# Reshaping a minibinder against a DUF1259 protein

The target is a DUF1259 domain-containing protein from Bacillota.

Target sequence: MSKTTNIIGGEVITAAPVCVVQRLRNIDATILGRRTRSPLALPFALSFENNIDGRTLNLGETVILQEEINRFLTALRRRGIIVTAVHNHWLFENPRLMYMHWENVGDPVKFARNSIEAAREARLF

Starting binder sequence: NLRDLFNEKQLRSIQEAVQIVIESDYETRVRNAYRRNRSTGPDALNDGELRAELRRIKRSFQRKVRRLRRIHKALIAAARRRAAQ

Computed backbone of the complex, before any changes:
């Protein structure tokens, strides 16, 4: 048994008509003073859905720390990916948890690769 | 609506995209295990614990890949049936 918290990640949540793959970030966080491992709090997730002409609508969401936001935004924008939202979800959390969303239409493999590379560049993983 | 369902080409691409995320998670977990083995904090792992942790990480990865393959095989079969109608 691990001495630290286990993280559930890299798991298909749904497969059709929308495919969602999710992993959790390893952030030691509390909400209302309680430690959380919830996928509502700590997700890094991508989704893919069928659309016109065989290209997919690709969406991303991640929990993100304030100091990581500009690094990840820059890394995503360098890869031509639209950053569409930055916001919080919780009022009583520690540390401050922000959420970032990004999107495009195109090849899901390229989107997944670019998302992972941007996240590594920004040091989310 | 049939246009909202994945065709076979999309399913193959999506399978590869999902695999990339699963592999990235595996790599992250391996790096973290080695970091913990080098640390002296409360999450530290000794060498025996490191070996056990790496085995758990590998088994978890293999299970996720097998599940992905099963899901996509079923989806591809369904997409082929739709295309034949």
């Amino acid at each position: 048994m691990s001495k630290t918290t286990n993280i559930i990640g890299g798991e298909v949540i749904t497969a059709a008509p929308v495919c969602v793959v999710q992993r959790l970030r390893n952030i030691d966080a509390t909400i209302l003073g309680r430690r959380t491992r919830s996928p509502l709090a700590l997700p890094f997730a991508l989704s893919f859905e069928n659309n016109i002409d065989g290209r997919t609508l690709n969406l991303g969401e991640t929990v993100i720390l304030q100091e990581e936001i500009n690094r990840f935004l820059t890394a995503l924008r360098r890869r031509g990916i639209i950053v569409t939202a930055v916001h919080n979800h919780w009022l009583f959390e520690n540390p401050r948890l922000m959420y970032m969303h990004w999107e495009n239409v195109g090849d899901p493999v390229k989107f997944a690769r670019n998302s992972i590379e941007a996240a590594r560049e920004a040091r989310l993983f | 609506n049939l246009r909202d369902l994945f065709n076979e080409k999309q399913l193959r691409s999506i399978q590869e995209a999902v695999q990339i995320v699963i592999e990235s998670d595996y790599e992250t977990r391996v790096r973290n295990a080695y970091r913990r083995n080098r640390s002296t904090g409360p999450d530290a792992l000794n060498d025996g614990e490191l070996r056990a942790e790496l085995r758990r990480i590998k088994r978890s990865f293999q299970r996720k890949v097998r599940r992905l393959r099963r899901i996509h095989k079923a989806l591809i079969a369904a997409a082929r049936r739709r295309a034949a109608q």

Nothing here was tested at the bench: all structures and effects on binding are a model's predictions.

## 1. A17D+D25E+K64L

The variant A17D+D25E+K64L is far inferior by the score, so the starting design remains the incumbent. The model cannot place it reliably, leaving only the old contacts as evidence. Binder Ala17, in helix 1, nestles against target Phe48, Pro108 and Val109, a nonpolar patch where aspartate is probably costly. Binder Asp25's salt bridge to target Arg23 and binder Lys64's hydrogen bond to the target Gly9 backbone are also at risk.

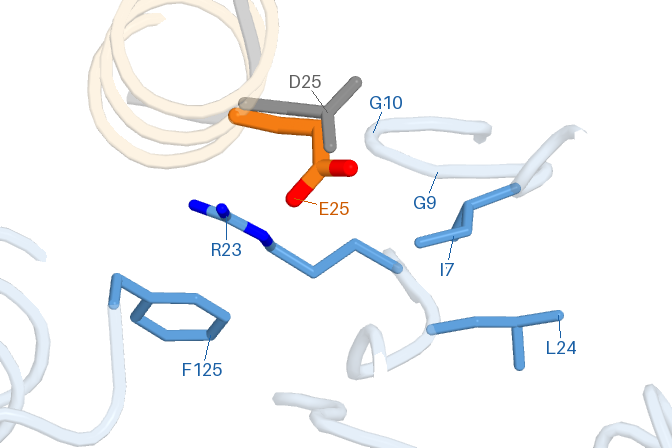
D25E overlaid on the incumbent's pose near target Gly9 and Arg23, with the old side chain gray, the new one orange and target residues blue. Dashes in these pictures mark polar contacts in a single prediction; the text follows the consensus of the predictions, so the two can differ.

## 2. D4S+S13I+V18N

Computed binding goes down sharply with D4S+S13I+V18N, which yields no dependable structure and is dropped. Binder Asp4, in the N-terminal loop, and Ser13, in helix 1, only graze the target, whereas binder Val18 rests on target Val21. Putting a polar amide into that hydrophobic contact is a plausible cause, though not an isolated one.

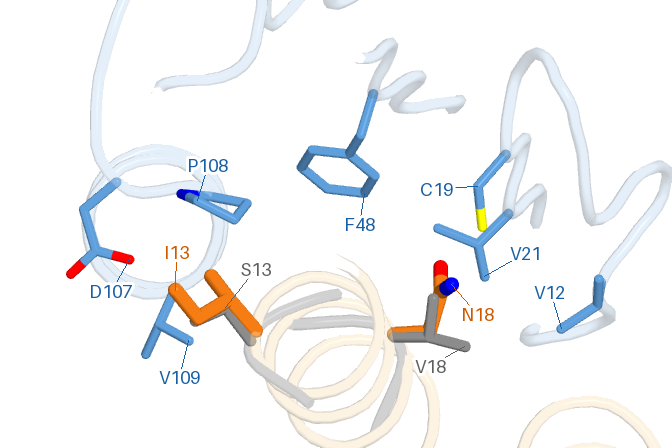
V18N and S13I overlaid on the incumbent's pose, near target Val21, Pro108 and Val109.

## 3. S24Q+R29M+I71H

S24Q+R29M+I71H is predicted to be very harmful and is discarded. In the incumbent, binder Ser24 hydrogen-bonds to target Arg23, binder Arg29 to the backbone of target Ile7, and binder Ile71, in helix 2, covers target Val12. Methionine cannot donate arginine's hydrogen bond, glutamine needs more room and histidine is more polar, but the variant's placement is too uncertain to show which matters.

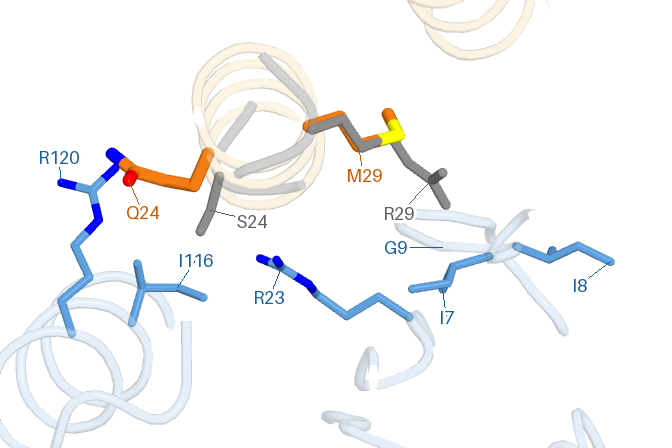
S24Q and R29M superimposed on the incumbent's pose, with target Ile7, Arg23 and Ile116.

## 4. F6L+R31K+L75F

The replacements F6L+R31K+L75F are predicted to destabilize the complex greatly, and none is kept. The binder's loop residue Phe6 spreads across target Ala16, Pro17, Phe48 and Glu49, a surface leucine may not cover. Binder Leu75 meets target Ala15, where a ring might crowd, while lysine at 31 retains a positive charge near target Arg120. No trustworthy structure emerges to check these ideas.

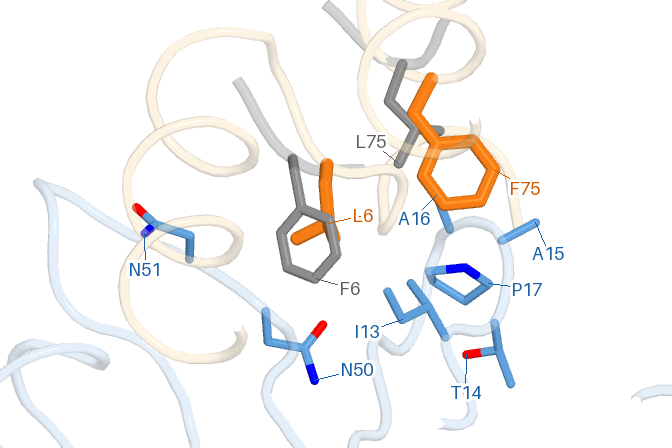
F6L and L75F with target Ala15, Ala16 and Pro17.

## 5. I20E+D25E+R36H

I20E+D25E+R36H is computed to be highly unfavorable, with no settled binding mode, and the incumbent stays. Binder Ile20 lies along the target helix bearing Ala112, Arg113 and Ile116, where glutamate would probably sacrifice hydrophobic packing. Binder Arg36's contact with target Thr4 may also suffer, and D25E again cannot be judged apart from its companions.

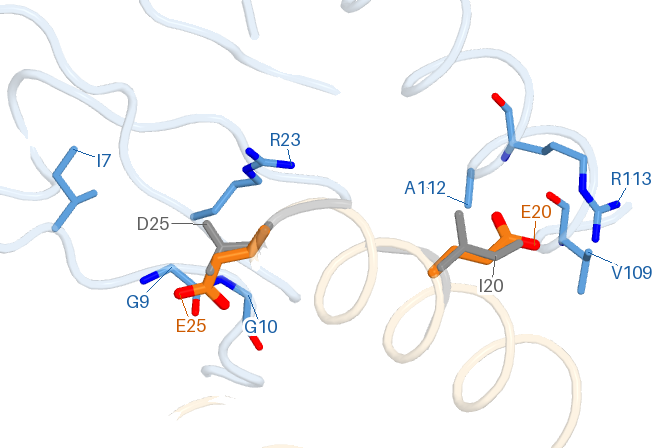
D25E and I20E overlaid on the incumbent's pose, near target Arg23, Ala112 and Arg113.

## 6. Q10E+T28F+R56Y

With Q10E+T28F+R56Y, computed binding goes down, so the variant is set aside. Binder Phe28 still touches target Phe125 but lacks the threonine hydroxyl that bonded to target Arg23, a likely cost. Binder Glu10 settles against target Asn51, while Tyr56 in binder helix 2 makes no lasting contact.

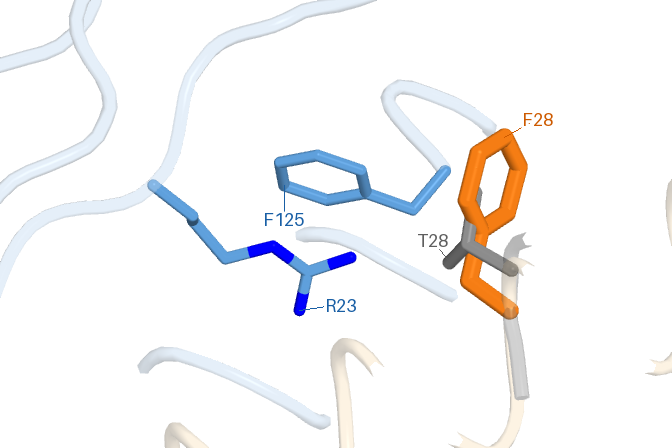
T28F beside target Arg23 and Phe125.

## 7. L5I+S13F+A17S

By the score, L5I+S13F+A17S is far inferior and goes no further. Binder Leu5 and Ser13 are peripheral in the incumbent, whereas binder Ala17 faces the nonpolar patch around target Phe48. A hydroxyl may be unwelcome there, or a ring at 13 too bulky; the model gives no reliable arrangement to decide.

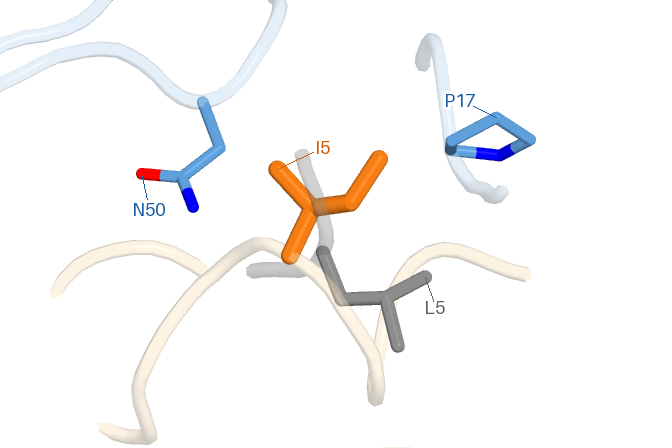
L5I superimposed on the incumbent's pose, near target Pro17 and Asn50.

## 8. I14L+R36H+K64L

I14L+R36H+K64L is predicted to be harmful and is not adopted. Binder Leu14 keeps isoleucine's partners, target Cys19, Phe48 and Pro108. However, binder His36 lets go of target Thr4, and binder Leu64 trades the hydrogen bond to target Gly9 for packing against target Val12. The binder shifts, and its Phe6 leaves target Ala16 and Pro17, so the cost may be spread widely.

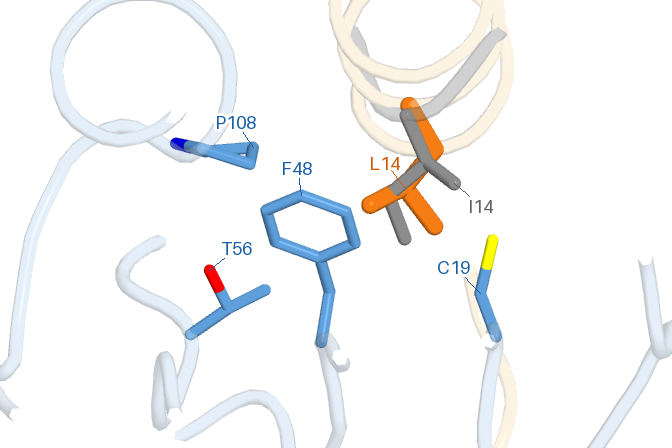
I14L among target Cys19, Phe48 and Pro108.

## 9. L5Q

Computed binding goes up with L5Q, which becomes the incumbent. Leucine in this binder loop only brushes target Pro17, and glutamine has no persistent partner. Elsewhere, binder Arg36 gains contact with target Lys3, while binder Phe6 loses target Ala16 and binder Val21 loses target Arg23. These small changes do not clearly explain the gain.

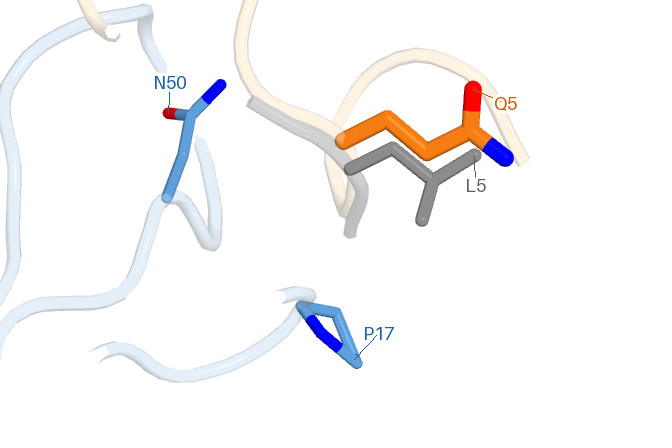
L5Q near target Pro17 and Asn50.

## 10. D25K

D25K is predicted to destabilize the complex, so aspartate stays. Reversing this helix 1 charge removes the salt bridge to target Arg23 and sets a cation against it, probably the main penalty. The binder shifts, and its Arg29 loses the hydrogen bond to target Ile7. New links, from binder Lys25 to the target Gly9 backbone and from binder Lys64 to target Glu11, apparently do not compensate.

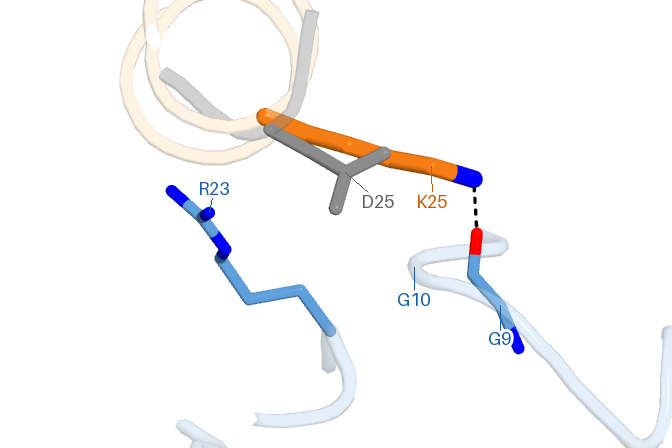
D25K with target Gly9, Gly10 and Arg23.

## 11. S24D+E27R+R31E

S24D+E27R+R31E is computed to be favorable, and all three helix 1 replacements are carried forward. Where serine offered target Arg23 a hydrogen bond, binder Asp24 forms salt bridges with target Arg23 and Arg120. Binder Glu31 turns a like-charge encounter with Arg120 into a salt bridge, and binder Thr28 adds a hydrogen bond to it. Better charge matching probably explains the gain, although binder Arg27 lies against Arg120 despite sharing its charge and may not help.

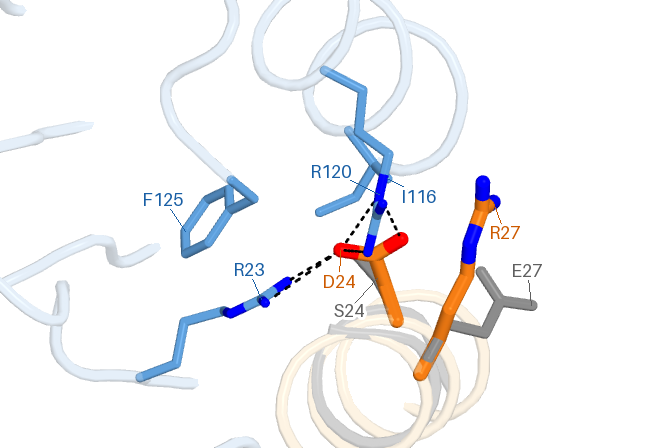
S24D and E27R with target Arg23, Ile116 and Arg120.

## 12. L2D+N32D+H72F

L2D+N32D+H72F is superior by the score and takes over as incumbent. Binder Asp2 has no regular partner, binder Asp32 skims target Asn26 as asparagine did, and binder Phe72 just reaches target Cys19. Some packing even disappears, including that of binder Ile71 on target Val12. The contacts leave this gain unexplained.

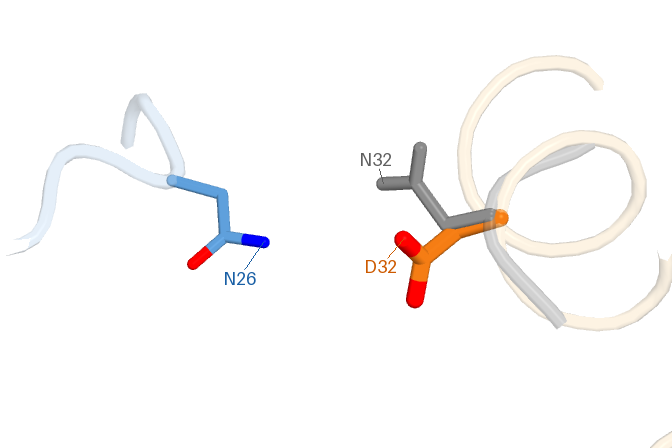
N32D near target Asn26.

## 13. E16Y+I20F+D25T

Computed binding goes down steeply for E16Y+I20F+D25T, and the incumbent holds. Binder Tyr16 gives up glutamate's salt bridge to target Arg113, and binder Thr25 gives up aspartate's to target Arg23. Binder Phe20 extends its packing to target Ile116, but the loss of the acids seems to outweigh any benefit.

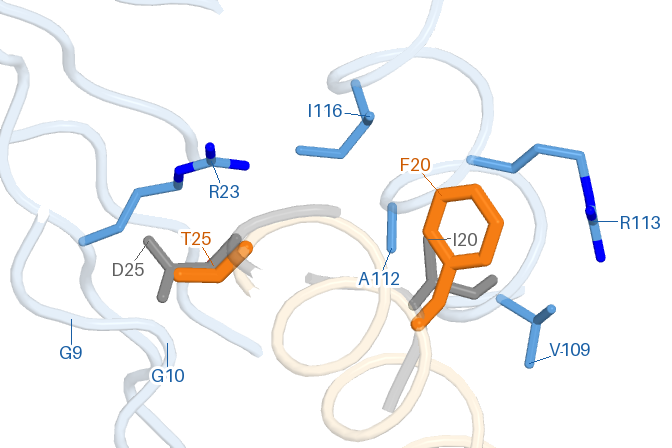
I20F and D25T with target Gly10, Arg23, Arg113 and Ile116.

## 14. Q5Y+I22K+R67I

The combination Q5Y+I22K+R67I is predicted to be severely harmful and is rejected. Binder Ile22 lies over target Gly10, a close fit that lysine abandons. Binder Arg67, in helix 2, hydrogen-bonds to the target Val12 backbone, which isoleucine's side chain cannot do. Binder Tyr5 lacks the backbone hydrogen bond that Gln5 by now makes to target Asn50. The binder also moves, parting its Phe6 from target Phe48, so several losses probably combine.

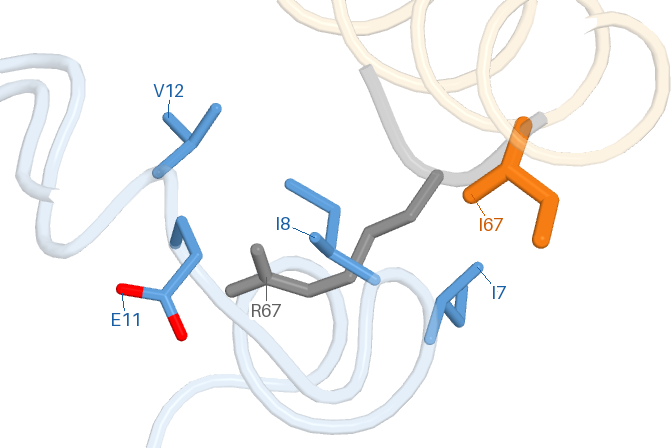
R67I near target Ile7, Glu11 and Val12.

## 15. R3I+F6L+E31F

R3I+F6L+E31F is computed to be unfavorable and is left behind. Binder Ile3 moves onto target Ala16 and Pro17, but binder Leu6 reaches only target Asn51, surrendering phenylalanine's broad footprint. Nearby hydrogen bonds to target Asn50 and Gly54 vanish, and binder Phe31 cannot form the salt bridge to target Arg120. Either the rearranged loop or the missing charge could be responsible.

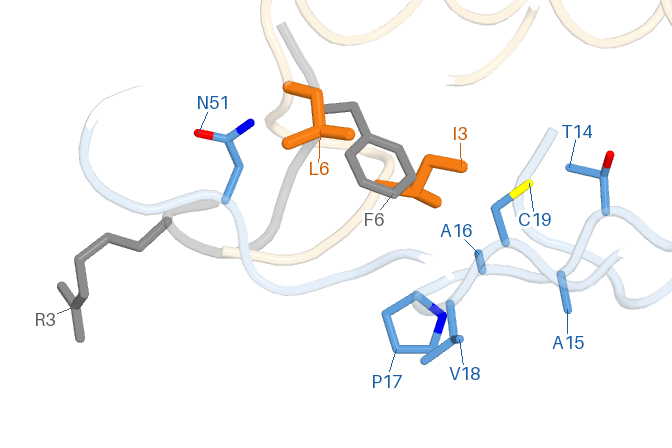
F6L and R3I with target Ala16, Pro17 and Asn51.

## 16. Q5L

The reversion Q5L is predicted to be harmless, with about the same standing, and the incumbent keeps glutamine. The hydrogen bond to target Asn50 survives, as it uses the binder's backbone, though binder Leu75 slips off target Ala16. Glutamine's earlier advantage over leucine therefore seems to depend on the surrounding sequence.

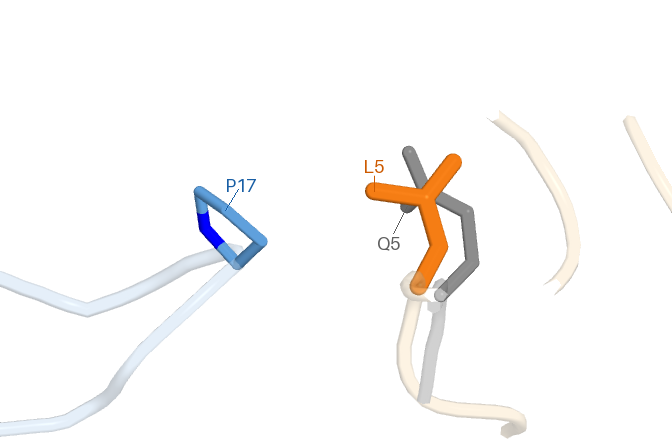
Q5L beside target Pro17.

## 17. F6R+V18Y+E31D

F6R+V18Y+E31D is predicted to destabilize the complex greatly and is not retained. Binder Tyr18 packs broadly and hydrogen-bonds to the backbone of target Cys19 and Val20. Yet binder Arg6 disengages from phenylalanine's patch, hydrogen bonds to target Asn50 and Gly54 disappear, and binder Asp31 loses target Arg120, perhaps because it is too short. These losses may mask whatever tyrosine offers.

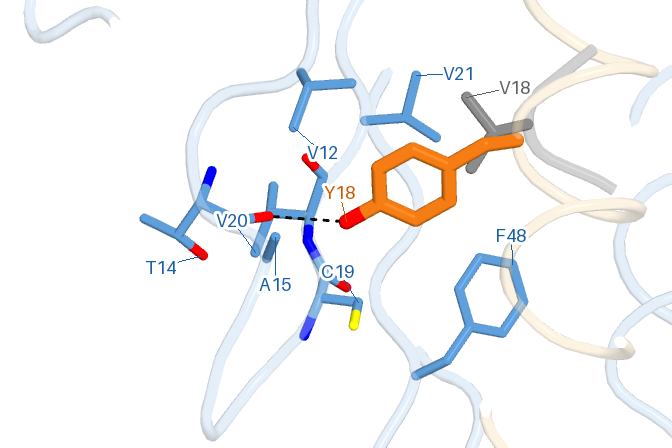
V18Y among target Cys19, Val20, Val21 and Phe48.

## 18. D4T+S13N+I22H

D4T+S13N+I22H is inferior by the score, leaving the incumbent in place. Binder positions 4 and 13 keep their contacts, but binder His22 leans on target Glu11 instead of Gly10, and binder Lys64 loses its hydrogen bond to target Gly9. That points tentatively to position 22, where isoleucine may better fit the backbone that glycine leaves exposed.

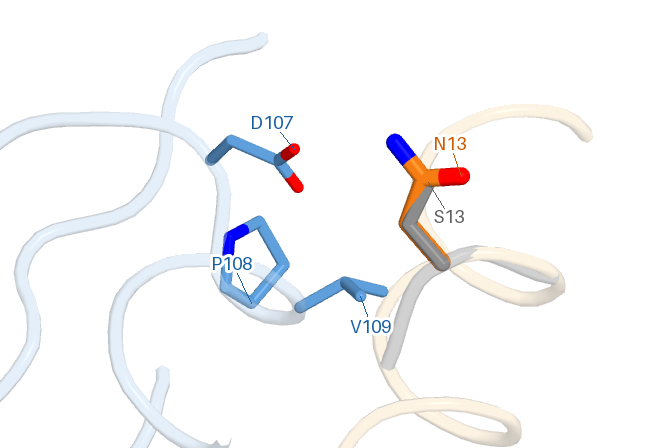
S13N near target Asp107, Pro108 and Val109.

## The resulting design

The best design carries L2D+L5Q+S24D+E27R+R31E+N32D+H72F, accumulated from variants 9, 11 and 12. It is far superior to the start by the score, and its interface is modelled with confidence.

Final binder sequence: NDRDQFNEKQLRSIQEAVQIVIEDDYRTRVEDAYRRNRSTGPDALNDGELRAELRRIKRSFQRKVRRLRRIFKALIAAARRRAAQ

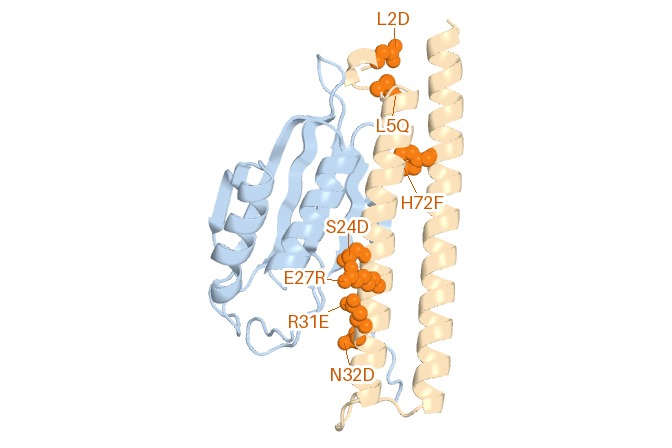
The whole final complex, with the target pale blue, the binder pale orange and side chains that differ from the start as orange spheres.

## What this target wants

The predictions favor acidic side chains along binder helix 1, facing the target's arginines: Glu16 for Arg113, Asp25 for Arg23, Glu31 for Arg120, and Asp24 between Arg23 and Arg120, supported by the hydroxyl of binder Thr28. Of these positions, only 25 is changed alone, and a positive charge there lowers computed binding.

They also favor keeping the nonpolar face: binder Phe6 spanning target Pro17 and Phe48, binder Ile14 and the small Ala17 against target Phe48 and Pro108, binder Val18 on target Val21, binder Ile20 by target Ala112, and binder Ile22 over target Gly10. Long hydrogen-bond donors, binder Arg29, Lys64 and Arg67, reach the target backbone at Ile7, Gly9 and Val12.

The predictions argue against putting polar or charged groups into that nonpolar face, removing the ring at binder position 6, stripping the acids or shortening Glu31, and replacing the donors with hydrophobic residues. Most of these warnings come from combined replacements, so they are firmer as a pattern than for any single position.